A methionine near the C-terminus of a bacterial NADP-dependent alcohol dehydrogenase marked one end of the site studied here, which ran across a short helix to an exposed strand edge. The binder was an 81-residue miniprotein. All structures were predicted, and every effect on binding was a computational judgement of the modelled interface, not a measurement.

Target sequence: MTTLTYGGTDRVDGTPTQGGYASEYIANEKFVYLLPDKLDPAGVAPLMCAGITVWEPLVRWNAGPGETIGIVGLGGLGHLAVKFAHALGAHVVLFTTSEAKAAGAKALGAHEVIVSKDPAAMSTQANRFDLIIDTASVPHDLTPYIRALALDGTLCALGALGSLQFDPMALLIGRKSLASAGSGGTVGTQAMLDFCSENGITADVEVLPARDINTALDRLERNDVRFRFALDMRQM

Starting binder sequence: GDDMRFFAVLSGNNLFVVATTENGKQFVAQIQFPRPVTAESFESFDDRFRVIISLDDRQILVTVYLDDDGRFRVEVEPLDS

In silico complex, binder last:
Amino acid sequence: MTTLTYGGTDRVDGTPTQGGYASEYIANEKFVYLLPDKLDPAGVAPLMCAGITVWEPLVRWNAGPGETIGIVGLGGLGHLAVKFAHALGAHVVLFTTSEAKAAGAKALGAHEVIVSKDPAAMSTQANRFDLIIDTASVPHDLTPYIRALALDGTLCALGALGSLQFDPMALLIGRKSLASAGSGGTVGTQAMLDFCSENGITADVEVLPARDINTALDRLERNDVRFRFALDMRQM
Amino acid sequence: GDDMRFFAVLSGNNLFVVATTENGKQFVAQIQFPRPVTAESFESFDDRFRVIISLDDRQILVTVYLDDDGRFRVEVEPLDS
């Protein structure tokens, strides 16, 4: 793999290898990525985990102008999926169980918000979406989202841990697909960072001193955050 | 610039460190461990960041800095042996 070199600063030069390191190294892999333009550094760190997770499927399924993209859930993954899909030029529809999140979602770039716990609202969305990125972290029925896919549409399930629930006939009717996404490689991660630098995109974070890490973990467990935490290592 | 700012995220098996110099040069270091880790202590200096990571019963020192040649470096070493 080949990357551009910037003024004596090296880019990450390939995928990690397991067999090339001396036995005293105790990490599996380490990488360095360079940013072309300044971003708020507090909002960059969550891009490395939450951002790449939603970036990869958006690129893989060609999210952009002329596409209608559904995002399910507005958390750490979902808010970045909305920002990315909007900046890619797609028509962005957020699905959420909470009507209270509608204004926040529109401020992040969602064009429409659908209350997903309302079956009537969901039924109006049939055969509409080229791609749905499902970031919801709790078990839920995928069938309404599969039905919302357009012909040849894909539902990418990213957030659910454990068993997925859906009616298989919903997939067969209309040549619809259910997929997941892997992590991006070093090339994909650098491309995401370049895109974010060009468009001024960072994660929305609450910045805390490093000494508050246990408080941050407690709040995250209670979903008491908009939308990620960043720890400032100069504030110990 | 030798007055760097650091931000860090621990996420499962990964430590991510974002570093920015005074003149705006930025990088992200990613250190992937074989299992989930916790952080025990942090030290931030003008020119480097150090964190002690606990992996199982071992302590691991991670150091992130800009070397004399202008390259971003990440060093990982065990603390007890």

In the starting model, the binder's first strand formed backbone hydrogen bonds with target Leu231 and that methionine, Met233, while its third strand paired with the target segment from Asn28 to Leu35. Between them, binder Phe7, Val9, Phe16 and Val18 covered the target helix from Pro41 to Cys49. Each candidate carried mutations in the binder and was compared with the running best, initially this design.

The first candidate, Ala8→Pro + Val9→Gln + Gln32→Arg, was predicted to bind more tightly. In the third strand, binder Arg32 kept the backbone hydrogen bonds to target Asn28 and Glu29 and added a salt bridge to Glu29. In the first, Gln9 still lay against target Ala45, and Pro8, which has no amide hydrogen, lost the backbone bond to target Leu231 but stayed against Met233. The new charge pair, with another between binder Arg5 and target Asp232, may have outweighed that loss. All three mutations were carried forward.

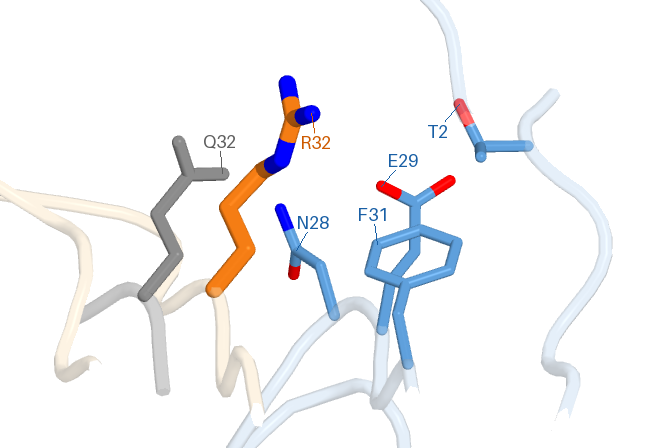
Gln32→Arg near target Asn28, Glu29 and Phe31, with the old side chain in gray, the new one in orange and target residues in blue. Here and below, any dashes link polar atoms that lie close in one sampled model; some don't hold up in repeat predictions, and the text doesn't count them.

Gln26→Arg + Ile31→Val was expected to be a stronger binder again. Gln26 had hydrogen-bonded to the backbone of target Leu39; the longer arginine also reached that of Pro36 and Asp37, as suits a guanidinium group able to donate to several carbonyls. Position 31 only grazed the target with either side chain. The pose also shifted, bringing binder Phe7 and Pro8 against target Arg234 and breaking the binder's Arg5 salt bridge, so the gain could not be assigned to arginine alone. This became the running best.

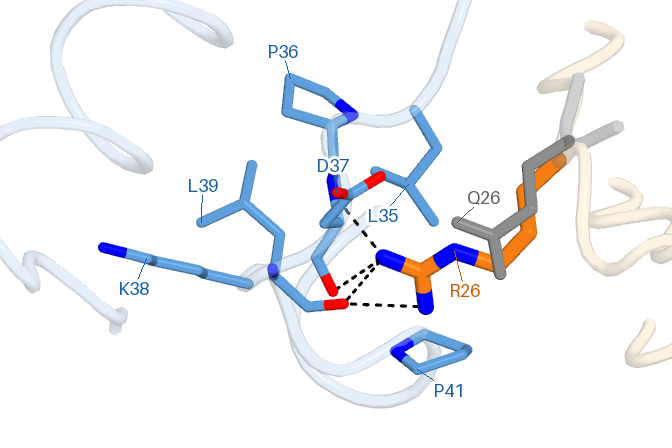
Gln26→Arg beside target Leu35 to Leu39, with the earlier binder laid onto the new pose.

With Gln9→Lys + Pro34→Leu + Val74→Ala, the binder was predicted to bind far more weakly, and it could not be placed reliably. Binder Gln9 had hydrogen-bonded to the backbone of target Pro41 and Ala45, Val74 had rested against target Lys30, and Pro34 lay in a loop at the margin. A charge against the nonpolar helix, a smaller side chain at 74 or an altered loop could each have been responsible.

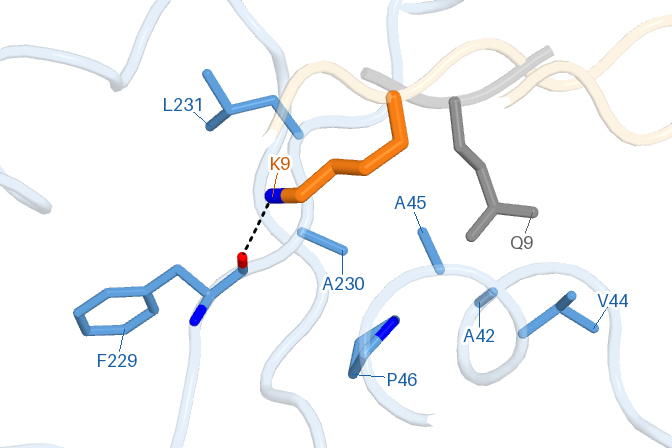
Gln9→Lys near target Ala42, Val44, Ala45 and Pro46.

Lys25→His + Leu55→Phe was expected to bind about as well as the running best. Binder His25 met target Leu4, where the lysine had only brushed Leu34, and Phe55 reached target Ile26, which the leucine had not steadily contacted. These peripheral additions brought no evident benefit and were not kept.

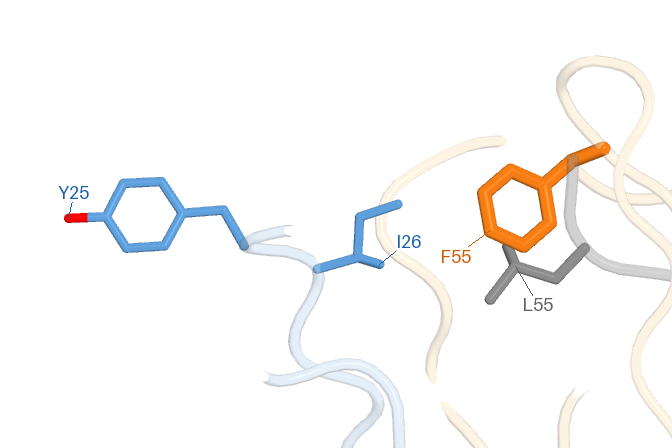
Leu55→Phe beside target Tyr25 and Ile26.

Phe27→Ala + Phe33→Lys + Ile60→Lys was expected to be a much weaker binder and gave no trustworthy complex. Binder Phe27 had covered target Leu34 and Phe33 had lain against target Ala27, whereas Ile60, in the sixth strand, had no stable target contact at this stage. Removing three hydrophobic side chains together may have harmed both the interface and the binder's own fold.

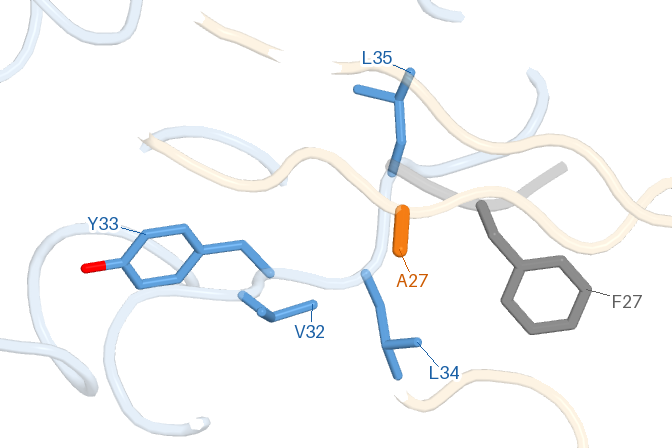
Phe27→Ala near target Val32, Tyr33, Leu34 and Leu35.

The candidate Gln30→Leu + Pro34→Leu was also predicted to bind far more weakly. Binder Leu30 preserved the glutamine's contacts with target Phe31 and reached Met48, while Leu34 gained contact with target Tyr25 and Asn28 and a backbone bond to Ile26. Binder Gln9 lost its hydrogen bond to target Ala45, and Phe16 left target Val44, but the contacts did not readily explain so large a decline.

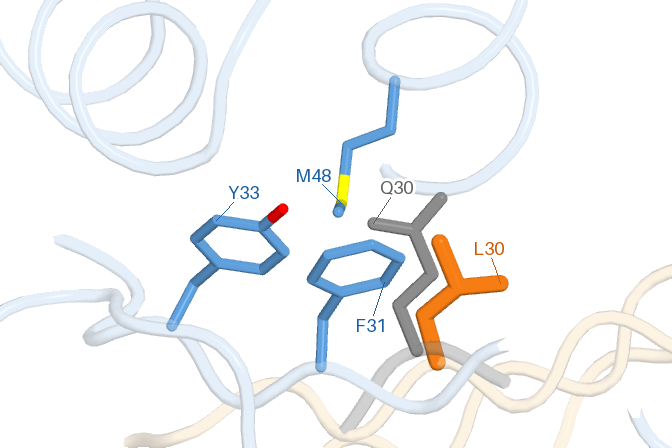
Gln30→Leu among target Phe31, Tyr33 and Met48.

Leu55→Pro + Glu75→Leu gave a design expected to be a far weaker binder, in a different pose. Neither new residue held a contact with the target, and binder Glu75 had only skimmed target Lys30. Because proline interrupts the hydrogen bonding of a sheet, distortion of the binder's fifth strand was a plausible cause.

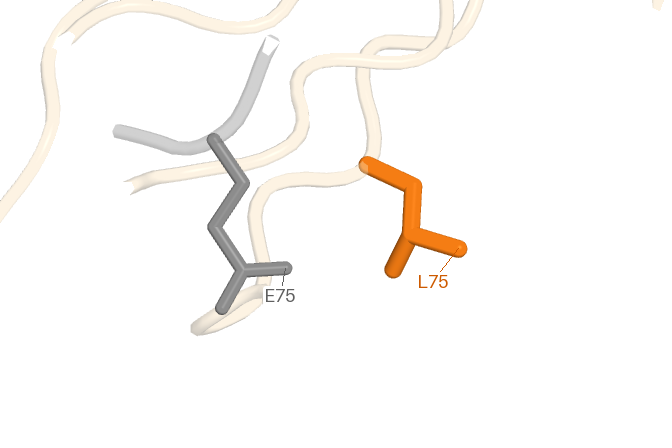
Glu75→Leu, with the earlier binder laid onto the new pose and no target residue near enough to draw.

Ile60→Phe + Glu77→Lys left predicted binding essentially unchanged. The larger ring at binder position 60 reached target Ile26, while Lys77 lost the glutamate's slight contact with target Tyr6. Elsewhere, binder Val74 gave up its hydrogen bond to target Lys30. The gains and losses may have cancelled, and the running best stood.

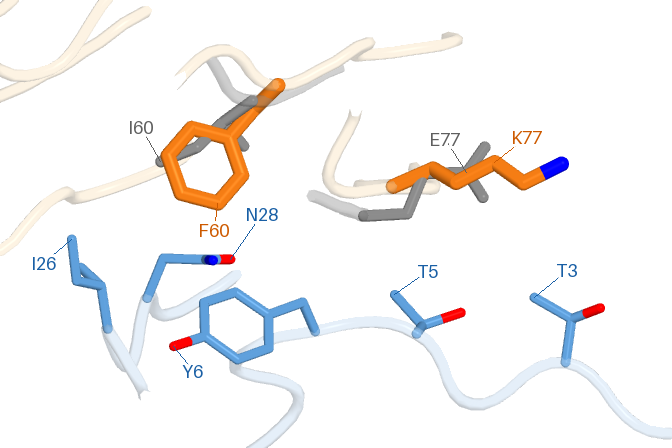
Ile60→Phe + Glu77→Lys near target Thr3, Thr5, Tyr6, Ile26 and Asn28.

Leu10→Met + Phe33→Lys was predicted to bind much more weakly, with no dependable pose. Binder Leu10 had rested against target Met233, and methionine was a fairly conservative replacement. Suspicion therefore fell on Lys33, which replaced an aromatic contact near target Ala27 with a charge and had appeared in an earlier unfavorable candidate, although it was never tested alone.

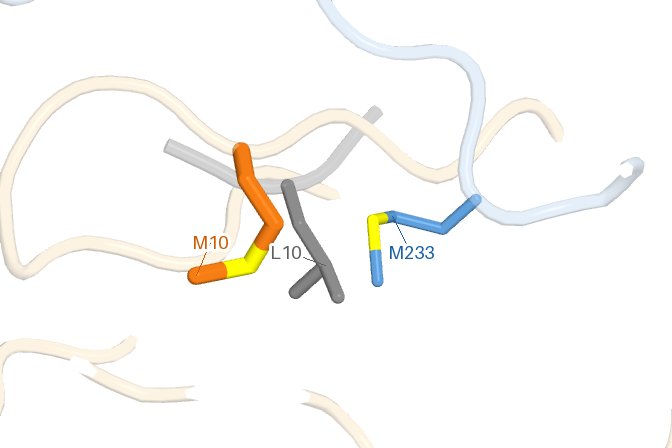
Leu10→Met beside target Met233.

Ala29→Ile + Asp80→Leu was expected to be neither a stronger nor a weaker binder. Like the alanine, binder Ile29 lay just within reach of target Phe31, and it now approached Val32 as well. Position 80, in the tail, stayed clear of the target. The extra hydrophobic bulk apparently found little to bury, and neither mutation was retained.

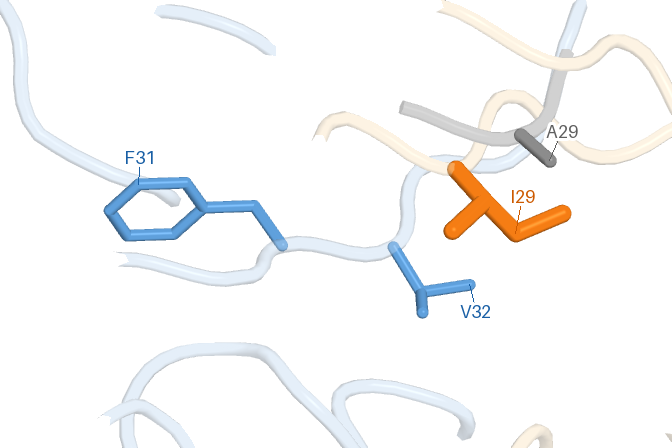
Ala29→Ile near target Phe31 and Val32.

For Ser11→Glu + Arg26→His, the prediction was much weaker binding, and the model could not settle on a placement. Histidine was probably too short to reproduce the bonds from binder Arg26 to the target's Pro36 to Leu39 loop. Glu11 also put a charge where a small serine had sat close to target Ala45, Cys49 and Arg228, so either change could have been costly.

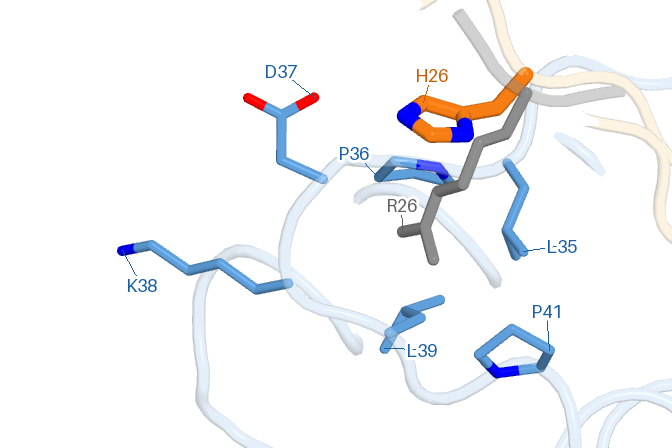
Arg26→His beside target Leu35 to Leu39, with the variant laid onto the earlier design's pose.

Met4→Thr + Pro34→Glu was likewise expected to be a far weaker binder and lacked a credible pose. Binder Met4 had made no lasting target contact, and Pro34 only light ones with target Ile26, Ala27 and Asn28. Lost contacts thus explained little, though the proline may have held its loop in a useful shape.

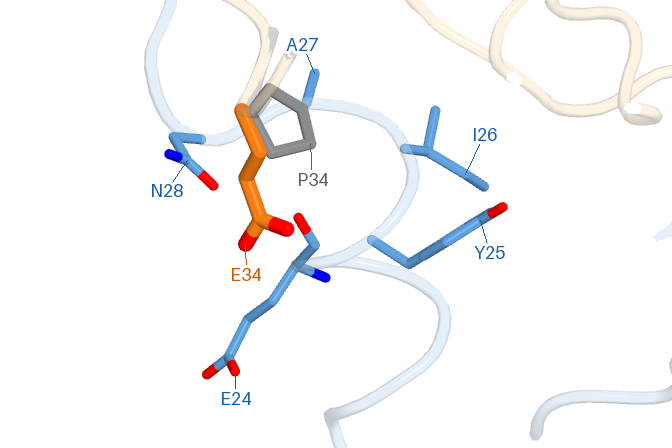
Pro34→Glu near target Glu24 to Asn28, with the variant laid onto the earlier design's pose.

Asp2→Gly + Leu79→Val was predicted to bind more tightly and became the running best. Both positions lay near the binder's termini, and neither engaged the target steadily before or after mutation. The contacts offered no explanation for the improvement.

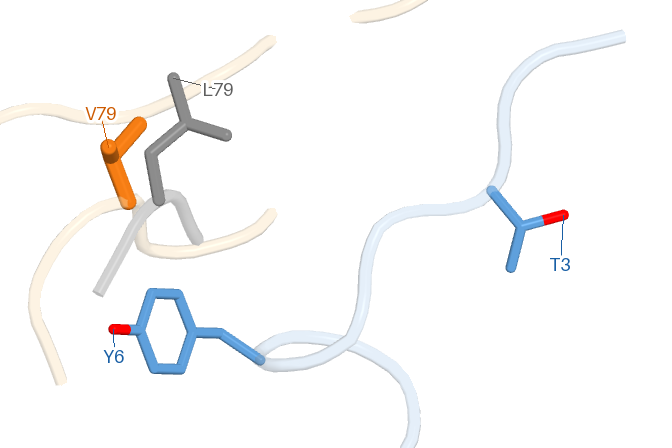
Leu79→Val near target Thr3 and Tyr6.

Phe7→Leu + Pro34→Asp was expected to be a weaker binder. Binder Phe7 had spanned target Pro41, Ala42, Asp232 and Arg234, linking the helix to the C-terminal segment, but the smaller leucine retained only Pro41 and Arg234. Asp34 settled against target Ile26. The reduced coverage was a reasonable explanation, although every other candidate lacking binder Pro34 had also fared poorly.

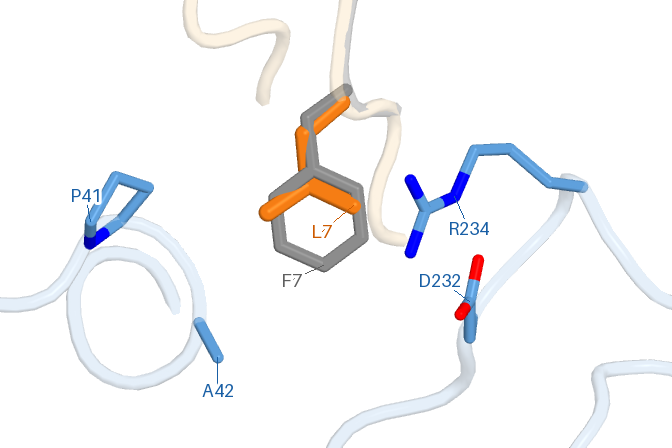
Phe7→Leu among target Pro41, Ala42, Asp232 and Arg234.

Leu55→Asn + Tyr65→Trp was predicted to bind more weakly too. Binder Leu55 had lightly contacted target Tyr25 and Ile26, and asparagine kept only the latter; position 65 remained away from the target. Since phenylalanine had been tolerated at 55 while candidates with proline or asparagine declined, this strand may have needed a hydrophobic residue compatible with a sheet.

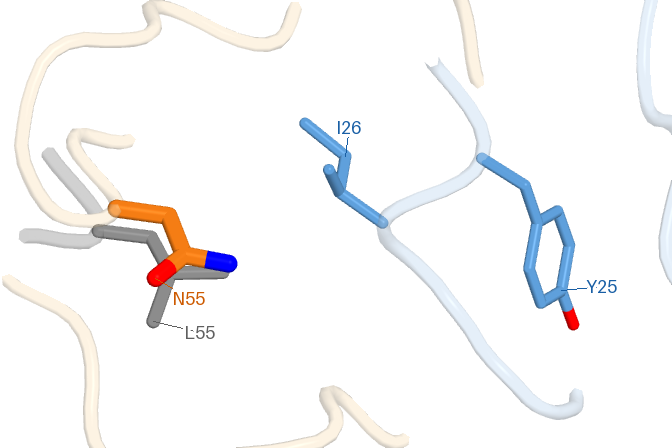
Leu55→Asn beside target Tyr25 and Ile26.

Phe27→Tyr + Val76→Asp was expected to be a stronger binder. Binder Tyr27 preserved the aromatic contact with target Leu34. In the seventh strand, Val76 had simply rested against target Ile26, whereas Asp76 formed a salt bridge with target Lys30 and hydrogen bonds with Tyr25 and Asn28, although binder Val74 lost its own bond to Lys30. A carboxylate suited this cluster of donors and was the likelier source of the gain. Both mutations passed into the running best.

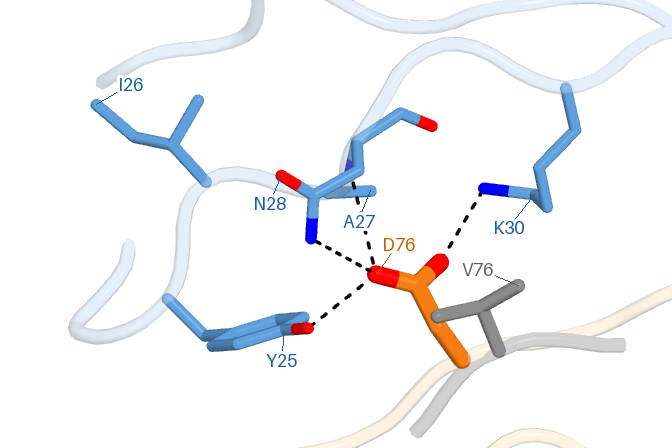
Val76→Asp near target Tyr25, Ile26, Ala27, Asn28 and Lys30.

Ala29→Val + Phe33→Tyr was predicted to bind about as tightly as the running best and was not adopted. Binder Val29 made only glancing contact with target Phe31 and Val32, and Tyr33 lay against target Asn28 as the phenylalanine had. Small gains elsewhere came with losses, including the hydrogen bond from binder Asp76 to target Tyr25. Tolerance of tyrosine fitted the idea that position 33 needed a ring.

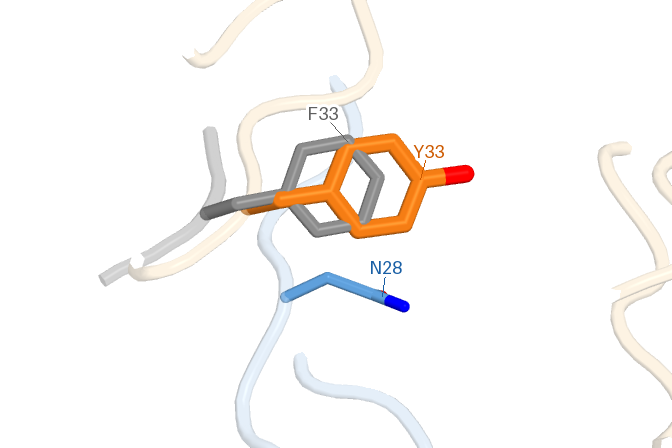
Phe33→Tyr beside target Asn28.

The best design overall therefore carried Asp2→Gly + Ala8→Pro + Val9→Gln + Gln26→Arg + Phe27→Tyr + Ile31→Val + Gln32→Arg + Val76→Asp + Leu79→Val. It had a confidently modelled interface and was predicted to bind far more tightly than the starting design.

Final binder sequence: GGDMRFFPQLSGNNLFVVATTENGKRYVAQVRFPRPVTAESFESFDDRFRVIISLDDRQILVTVYLDDDGRFRVEDEPVDS

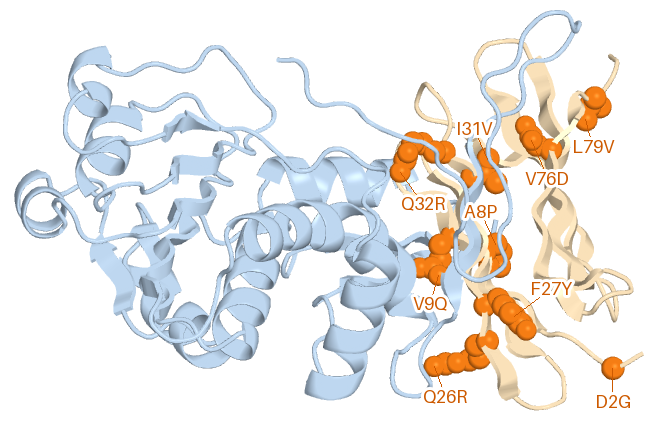
The whole final complex, with the target in pale blue, the binder in pale orange and side chains that differ from the start as orange spheres.

Taken together, the predictions favored a binder that paired its backbone with the target strand through positions 26, 28, 30 and 32 and covered the neighboring surface with hydrophobic side chains. Binder Phe7, Phe16 and Val18 lay over the target helix, Pro8, Leu10, Leu15 and Phe42 surrounded target Met233, and aromatic rings at 27 and 33 met target Leu34 and Asn28. Polar residues were favored where they had specific partners: Gln9 at the backbone of the target helix, Arg26 at the target's Pro36 to Leu39 loop, Arg32 at target Glu29, and Asp76 among target Tyr25, Asn28 and Lys30.

Because mutations were always combined, the warnings were less certain for any single position. The predictions disfavored candidates that replaced binder Pro34, shortened the side chains at 7, 26 or 27, placed charges at 9, 11, 33 or 60, or put proline or asparagine at 55. Extra hydrophobic bulk at 29, 55 or 60 was tolerated but brought no predicted gain in binding.